# Shaping a helical minibinder against a Megamonas funiformis aminotransferase-fold enzyme

The surface our binder covered was a band of hydrophobic side chains, spread over helices, strands and loops and bordered by charged residues. It belonged to an aminotransferase class III-fold pyridoxal phosphate-dependent enzyme from Megamonas funiformis.

Target sequence: MGKEEFNICQDISLGHYTHEKSPLGCAIGNAVIEYIENNNILSHVKELETILYTRTKEMKAKFECIGDVRLIGALLRIELVKNRQTKEKATIEAEKVLYLCLEQGLSFKISQGCVLTLAPPLIISPEELNLAMDKLEYALTQVFRHNI

Starting binder, 93 residues: VRIEELERIAKKLLKMLKKHPKEERKPFEKILKRLLRILKEMRHHGHHHHHHHHDKLRLIIIILFYIVYEIEDYHNYKEVEELFKKLEKIKKQ

The binder's third helix lay along the band, setting L59, I62, I63 and Y66 against target residues including V32, I36, L75 and L122. Its second and fourth helices covered the flanks. Every structure and outcome here was computed, and nothing was measured.

A script chose the changes, making each candidate from the best design so far, which we will call the incumbent.

## E to R at position 41

Relative to the incumbent, the candidate with E to R at position 41 was predicted to bind about the same. Neither side chain, on the binder's second helix, kept a steady hold on the target, so the reversed charge apparently had nothing to act on. The starting design stayed in place.

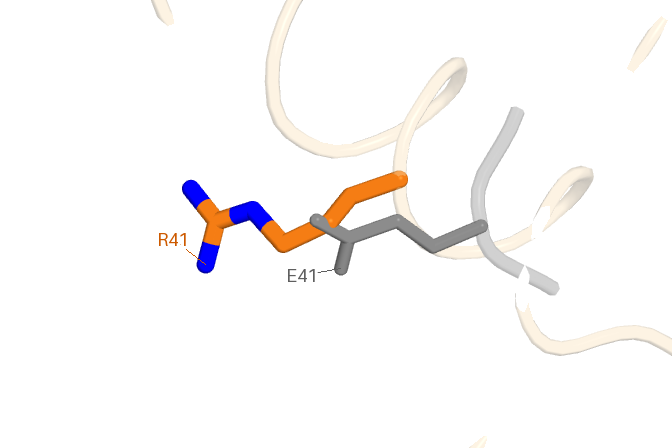
E to R at binder position 41, with the old side chain gray and the new one orange; target residues, blue in these close-ups, are too distant to appear. These views use one predicted model apiece and draw its polar contacts as dashes; some don't hold up in repeat predictions, and the text doesn't count them.

## I to L at position 38 and Y to L at position 77

In the candidate with I to L at position 38 and Y to L at position 77, the predicted interaction was preserved. Binder I38 had rested on target I36, which leucine only grazed. On the fourth helix, Y77 had packed and hydrogen-bonded with target Q112, while leucine, lacking a hydroxyl, found no steady partner. These contacts seemed dispensable, but the pair brought no gain and was dropped.

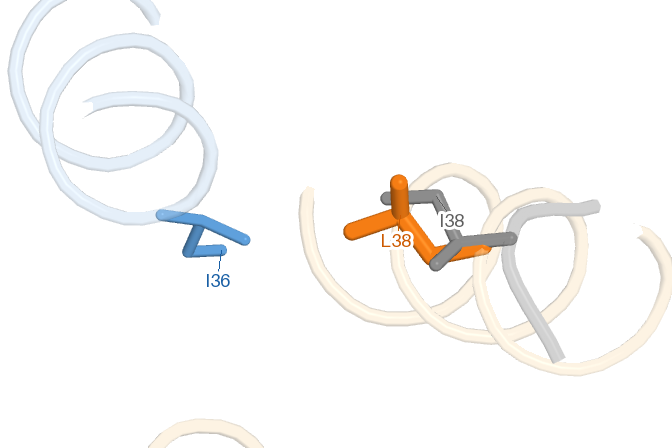
I to L at binder position 38, beside target I36.

## K to R at position 30

With K to R at position 30, the predicted affinity stayed where it was. This second-helix lysine had brushed target I33, and arginine brushed target N30 instead. One glancing contact replaced another, and we kept the lysine.

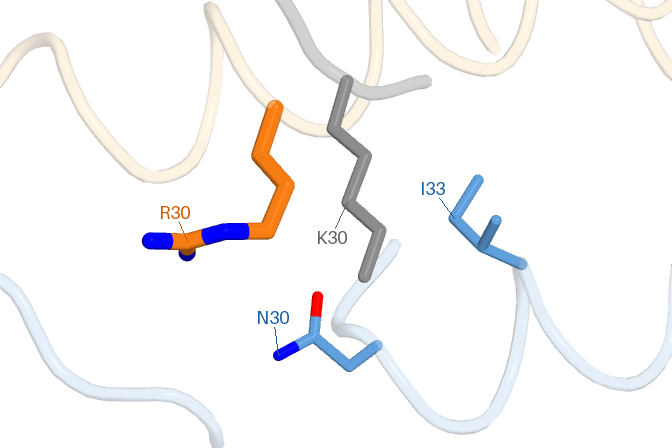
K to R at binder position 30, near target N30 and I33.

## D to N at position 55 and D to H at position 73

The candidate with D to N at position 55 and D to H at position 73 was expected to bind on par with the incumbent. These third-helix aspartates had formed salt bridges with target K46 and K109, respectively. Asparagine still packed on target L42 and histidine lay against K109, but the bridges disappeared, as did the one from binder E72 to K109. Perhaps these charge pairs were worth little because water competes for them. Neither change was kept.

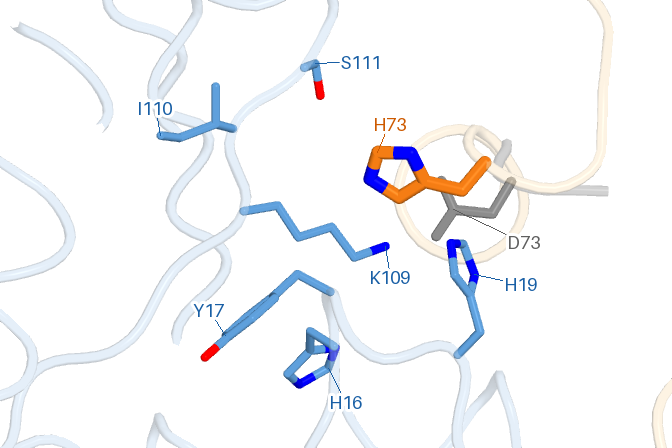
D to H at binder position 73, with target residues including K109, I110 and S111.

## K to Y at position 91

Relative to the incumbent, the candidate with K to Y at position 91 was predicted to bind better. Near the end of the fourth helix, lysine had made a salt bridge with target E49 and packed on target I72. Tyrosine engaged both, now reaching E49 through a hydrogen bond. Its rigid ring plausibly made a better cover for the isoleucine, while its hydroxyl could still satisfy the carboxylate. This candidate became the incumbent.

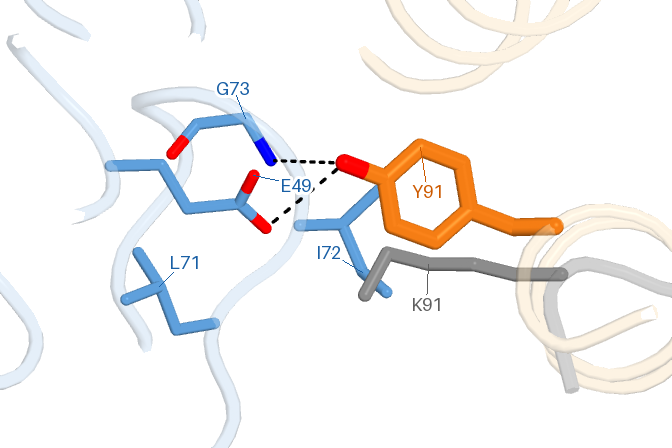
K to Y at binder position 91, with target E49, L71, I72 and G73.

## Y to E at position 69

In the candidate with Y to E at position 69, the modelled interaction was preserved. From the third helix, tyrosine had spread across target L75, K109, T117 and A119. Glutamate gave up L75 and A119, but packed on the other two and formed a salt bridge and a backbone hydrogen bond with K109. Charge pairing may have offset the lost packing. Tyrosine stayed.

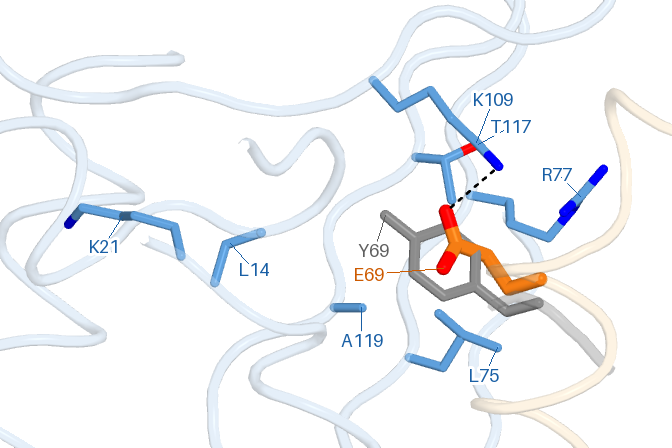
Y to E at binder position 69, with target residues including L75, K109, T117 and A119.

## R to E at position 58

With R to E at position 58, the computed affinity held level. This third-helix arginine had paired with target E49 while sitting near the like charge of target K46. Glutamate paired with K46 instead and packed on target L42, but binder D55 lost its own bridge to K46. With opposite target charges side by side, either sign apparently found a partner. We kept arginine.

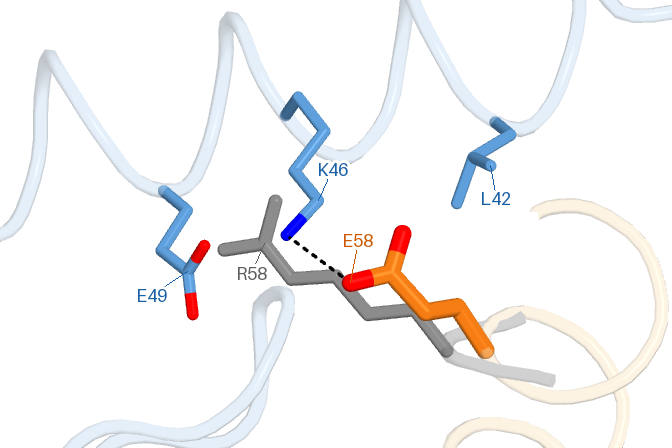
R to E at binder position 58, with target L42, K46 and E49.

## E to S at position 24

The candidate with E to S at position 24 was expected to match the incumbent in binding. Neither residue at this second-helix position touched the target steadily. Some contacts shifted elsewhere, including the loss of a bridge from binder K56 to target E37, with no evident net effect. The change was set aside.

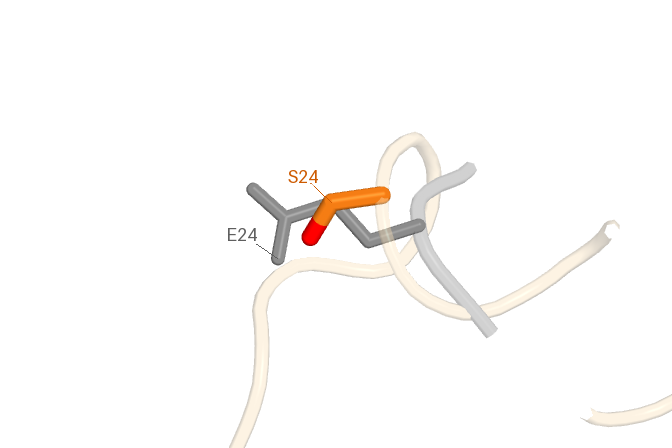
E to S at binder position 24, with no target residue near enough to draw.

## R to G at position 34

Relative to the incumbent, the candidate with R to G at position 34 was predicted to bind about as well. Arginine had packed on target I33 from the second helix. Glycine hardly reached it, and binder I31 lost touch with it too. Glycine also tends to destabilize helices, so the level result suggested that this flank contributed little. The incumbent stood.

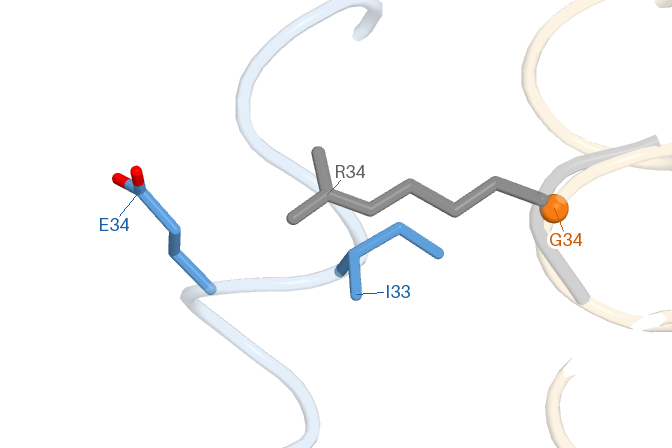
R to G at binder position 34, near target I33 and E34.

## L to M at position 59

In the candidate with L to M at position 59, the predicted interaction was strengthened. Leucine, on the third helix, had packed only against target I36. Methionine kept that contact and extended to target Y35, L42 and V45, while binder I31 picked up target V32. Longer, unbranched and flexible, methionine seemingly filled a hydrophobic recess that leucine had only entered. We carried it forward alongside Y91.

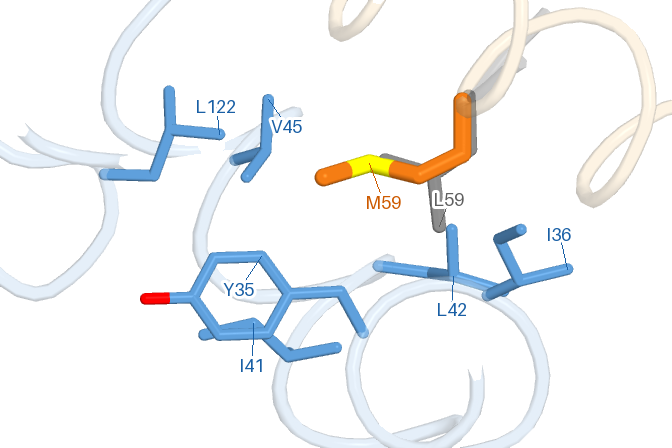
L to M at binder position 59, among target Y35, I36, I41, L42, V45 and L122.

## K to R at position 56 and F to A at position 65

With K to R at position 56 and F to A at position 65, the predicted affinity rose by a large margin. Both sat on the third helix. Lysine had packed on target I36, and arginine added packing and a salt bridge with target E37. Phenylalanine had touched target I72 and L75, whereas alanine kept only I72.

The binder's fourth helix gained contacts too: F84 packed on target L75, E88 packed on target R70, and Y91 hydrogen-bonded to the backbone of target G73. Removing a bulky ring may have let that helix settle, and arginine may have secured the opposite flank. Neither change was tested alone, so the credit belonged to the pair, and both entered the incumbent.

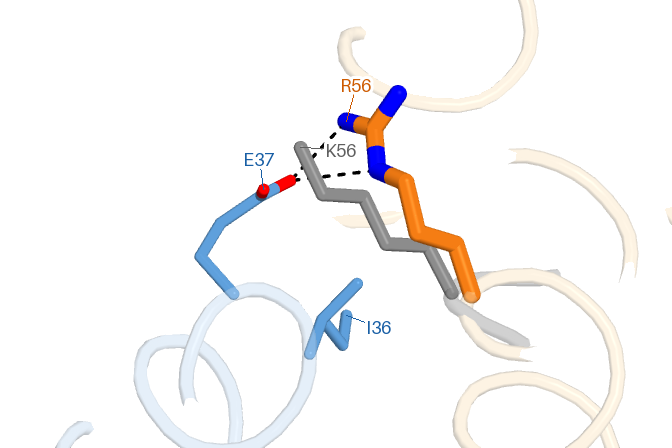
K to R at binder position 56, with target I36 and E37.

## F to V at position 28 and F to L at position 84

The candidate with F to V at position 28 and F to L at position 84 was expected to bind comparably to the incumbent. On the second helix, valine packed on target L24 as phenylalanine had. On the fourth, F84 had rested on target L75 and R77, which leucine only skimmed, along with I72. Neither ring appeared essential, though the pair offered no advantage and was dropped.

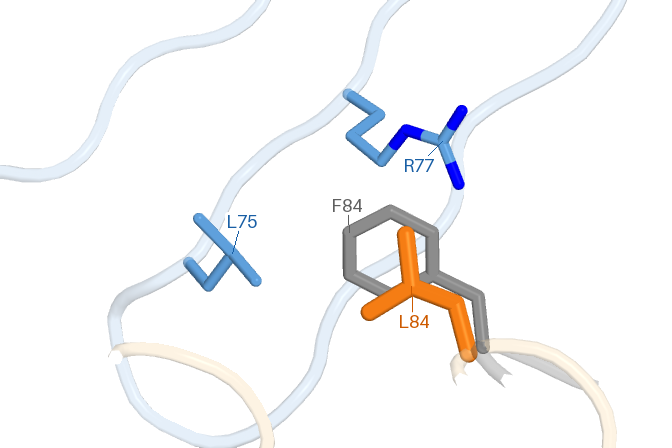
F to L at binder position 84, with target L75 and R77.

## K to R at position 30 and H to R at position 52

Relative to the incumbent, the candidate with K to R at position 30 and H to R at position 52 was predicted to bind much the same. Position 30 had no steady contact either way. On the third helix, histidine had been similarly idle, while arginine formed a salt bridge with target E37. Binder R56 already served that glutamate in the incumbent, so another partner may have been redundant, and some packing on target L24 and I28 was lost. We kept neither change.

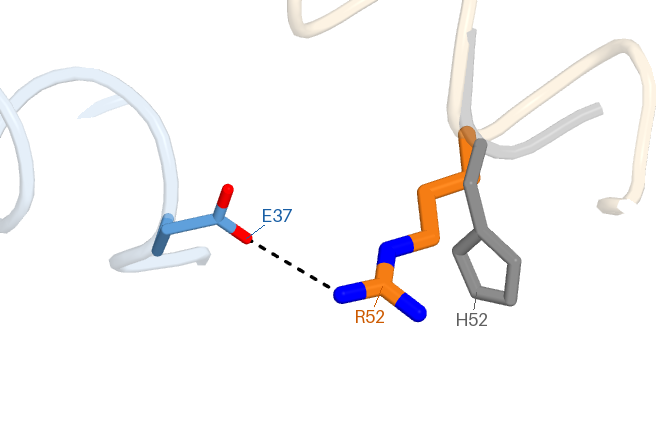
H to R at binder position 52, beside target E37.

## D to Q at position 55

In the candidate with D to Q at position 55, the predicted interaction was maintained. Glutamine lost the aspartate's bridge to target K46 and made only slight contact with target L42, while binder E88 gained a bridge to target R77. As with asparagine earlier, a charge here appeared optional. Aspartate remained.

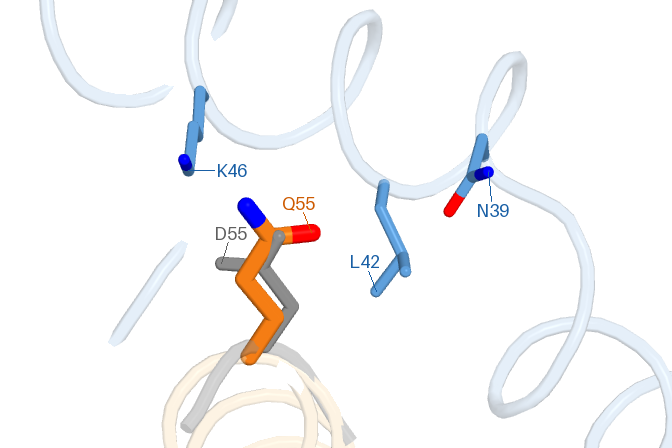
D to Q at binder position 55, with target N39, L42 and K46.

## F to V at position 84

With F to V at position 84, the modelled affinity did not move appreciably. Valine gave up the ring's packing on target L75 and R77, merely grazing R70, I72 and R77. As with leucine, a smaller side chain was tolerated, which argued that F84's packing was not the main source of the large gain predicted earlier. The incumbent was unchanged.

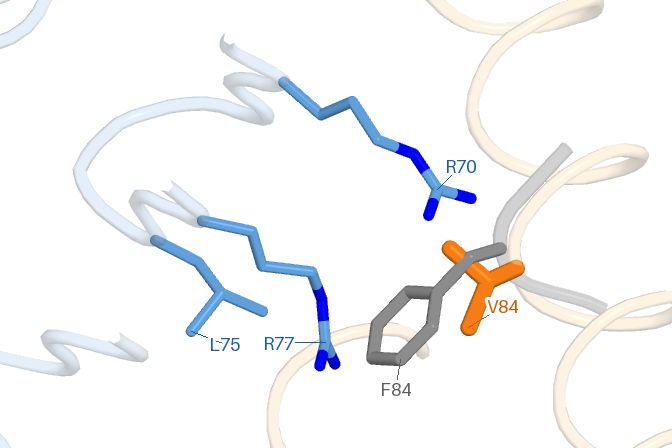
F to V at binder position 84, with target R70, L75 and R77.

## K to P at position 30

The candidate with K to P at position 30 was expected to bind much like the incumbent. Neither residue held the target steadily, although binder F28 and I31 lost target L24, and binder Y66 lost target I28. Proline can distort a helix, but the same losses had appeared in the candidate with R30 and R52, so they could not be pinned on it. Lysine stayed.

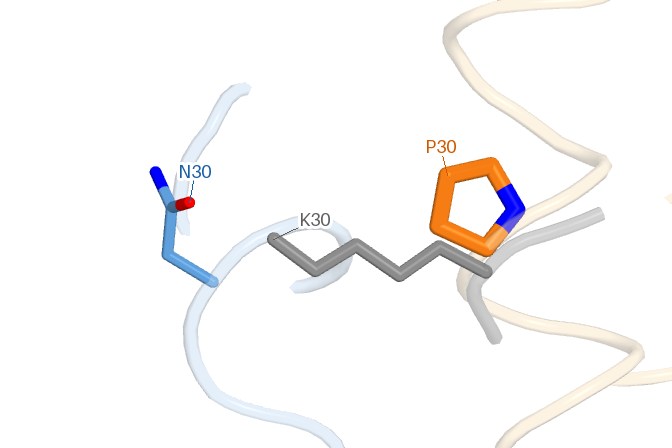
K to P at binder position 30, near target N30.

## I to Q at position 62

Relative to the incumbent, the candidate with I to Q at position 62 was predicted to bind about equally well. This third-helix isoleucine had packed on target I72, G73 and L122. Glutamine let go of L122 but hydrogen-bonded to the backbone of target A74. Satisfying the backbone may have paid for placing an amide in hydrophobic surroundings. We retained isoleucine.

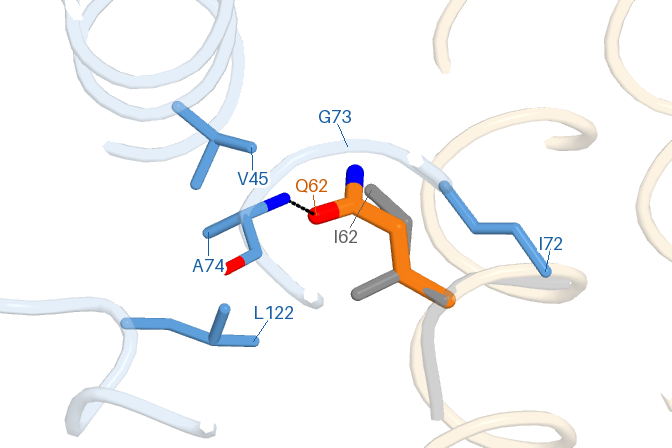
I to Q at binder position 62, with target V45, I72, G73, A74 and L122.

## The best design and what this target wants

The best design combined K to Y at position 91, L to M at position 59, K to R at position 56 and F to A at position 65. It was predicted to bind far better than the start, with a confidently modelled interface.

Final binder: VRIEELERIAKKLLKMLKKHPKEERKPFEKILKRLLRILKEMRHHGHHHHHHHHDRLRMIIIILAYIVYEIEDYHNYKEVEELFKKLEKIYKQ

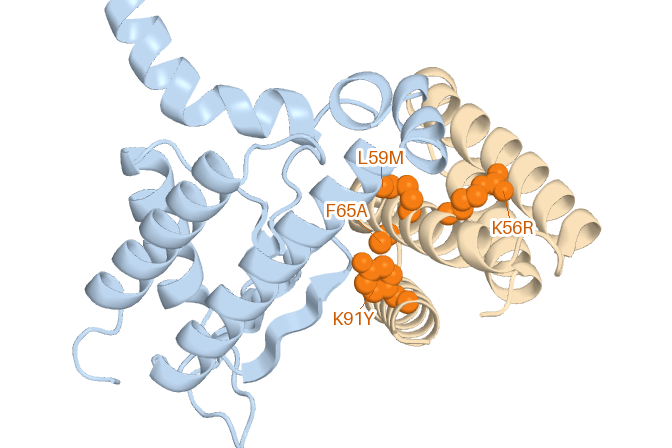
The whole final complex, with the target pale blue, the binder pale orange and side chains that differ from the start as orange spheres.

The predictions favored an interface carried by the binder's third helix. Position 59 suited a long, flexible hydrophobic side chain reaching target Y35, I36, L42 and V45. Binder I63 covered target V32 and I36, while Y66 spanned target I28, L75, A119 and L122 and hydrogen-bonded to the P120 backbone, although neither was varied. Positions 62 and 69 accepted polar replacements that found partners of their own.

Around this core, the predictions favored arginine at 56, facing target E37, together with a small residue at 65, facing target I72. At 91 they preferred a ring with a hydrogen-bond donor, serving both target I72 and E49.

No candidate was predicted to be clearly worse, so the advice on what to avoid concerns wasted effort. The predictions gave no reward for changing positions 24, 30 or 41, which made little or no contact, for shrinking 84, or for trading salt bridges around target K46 and K109. They favored fitting the hydrophobic band closely, with polar groups placed to meet the charges beside it.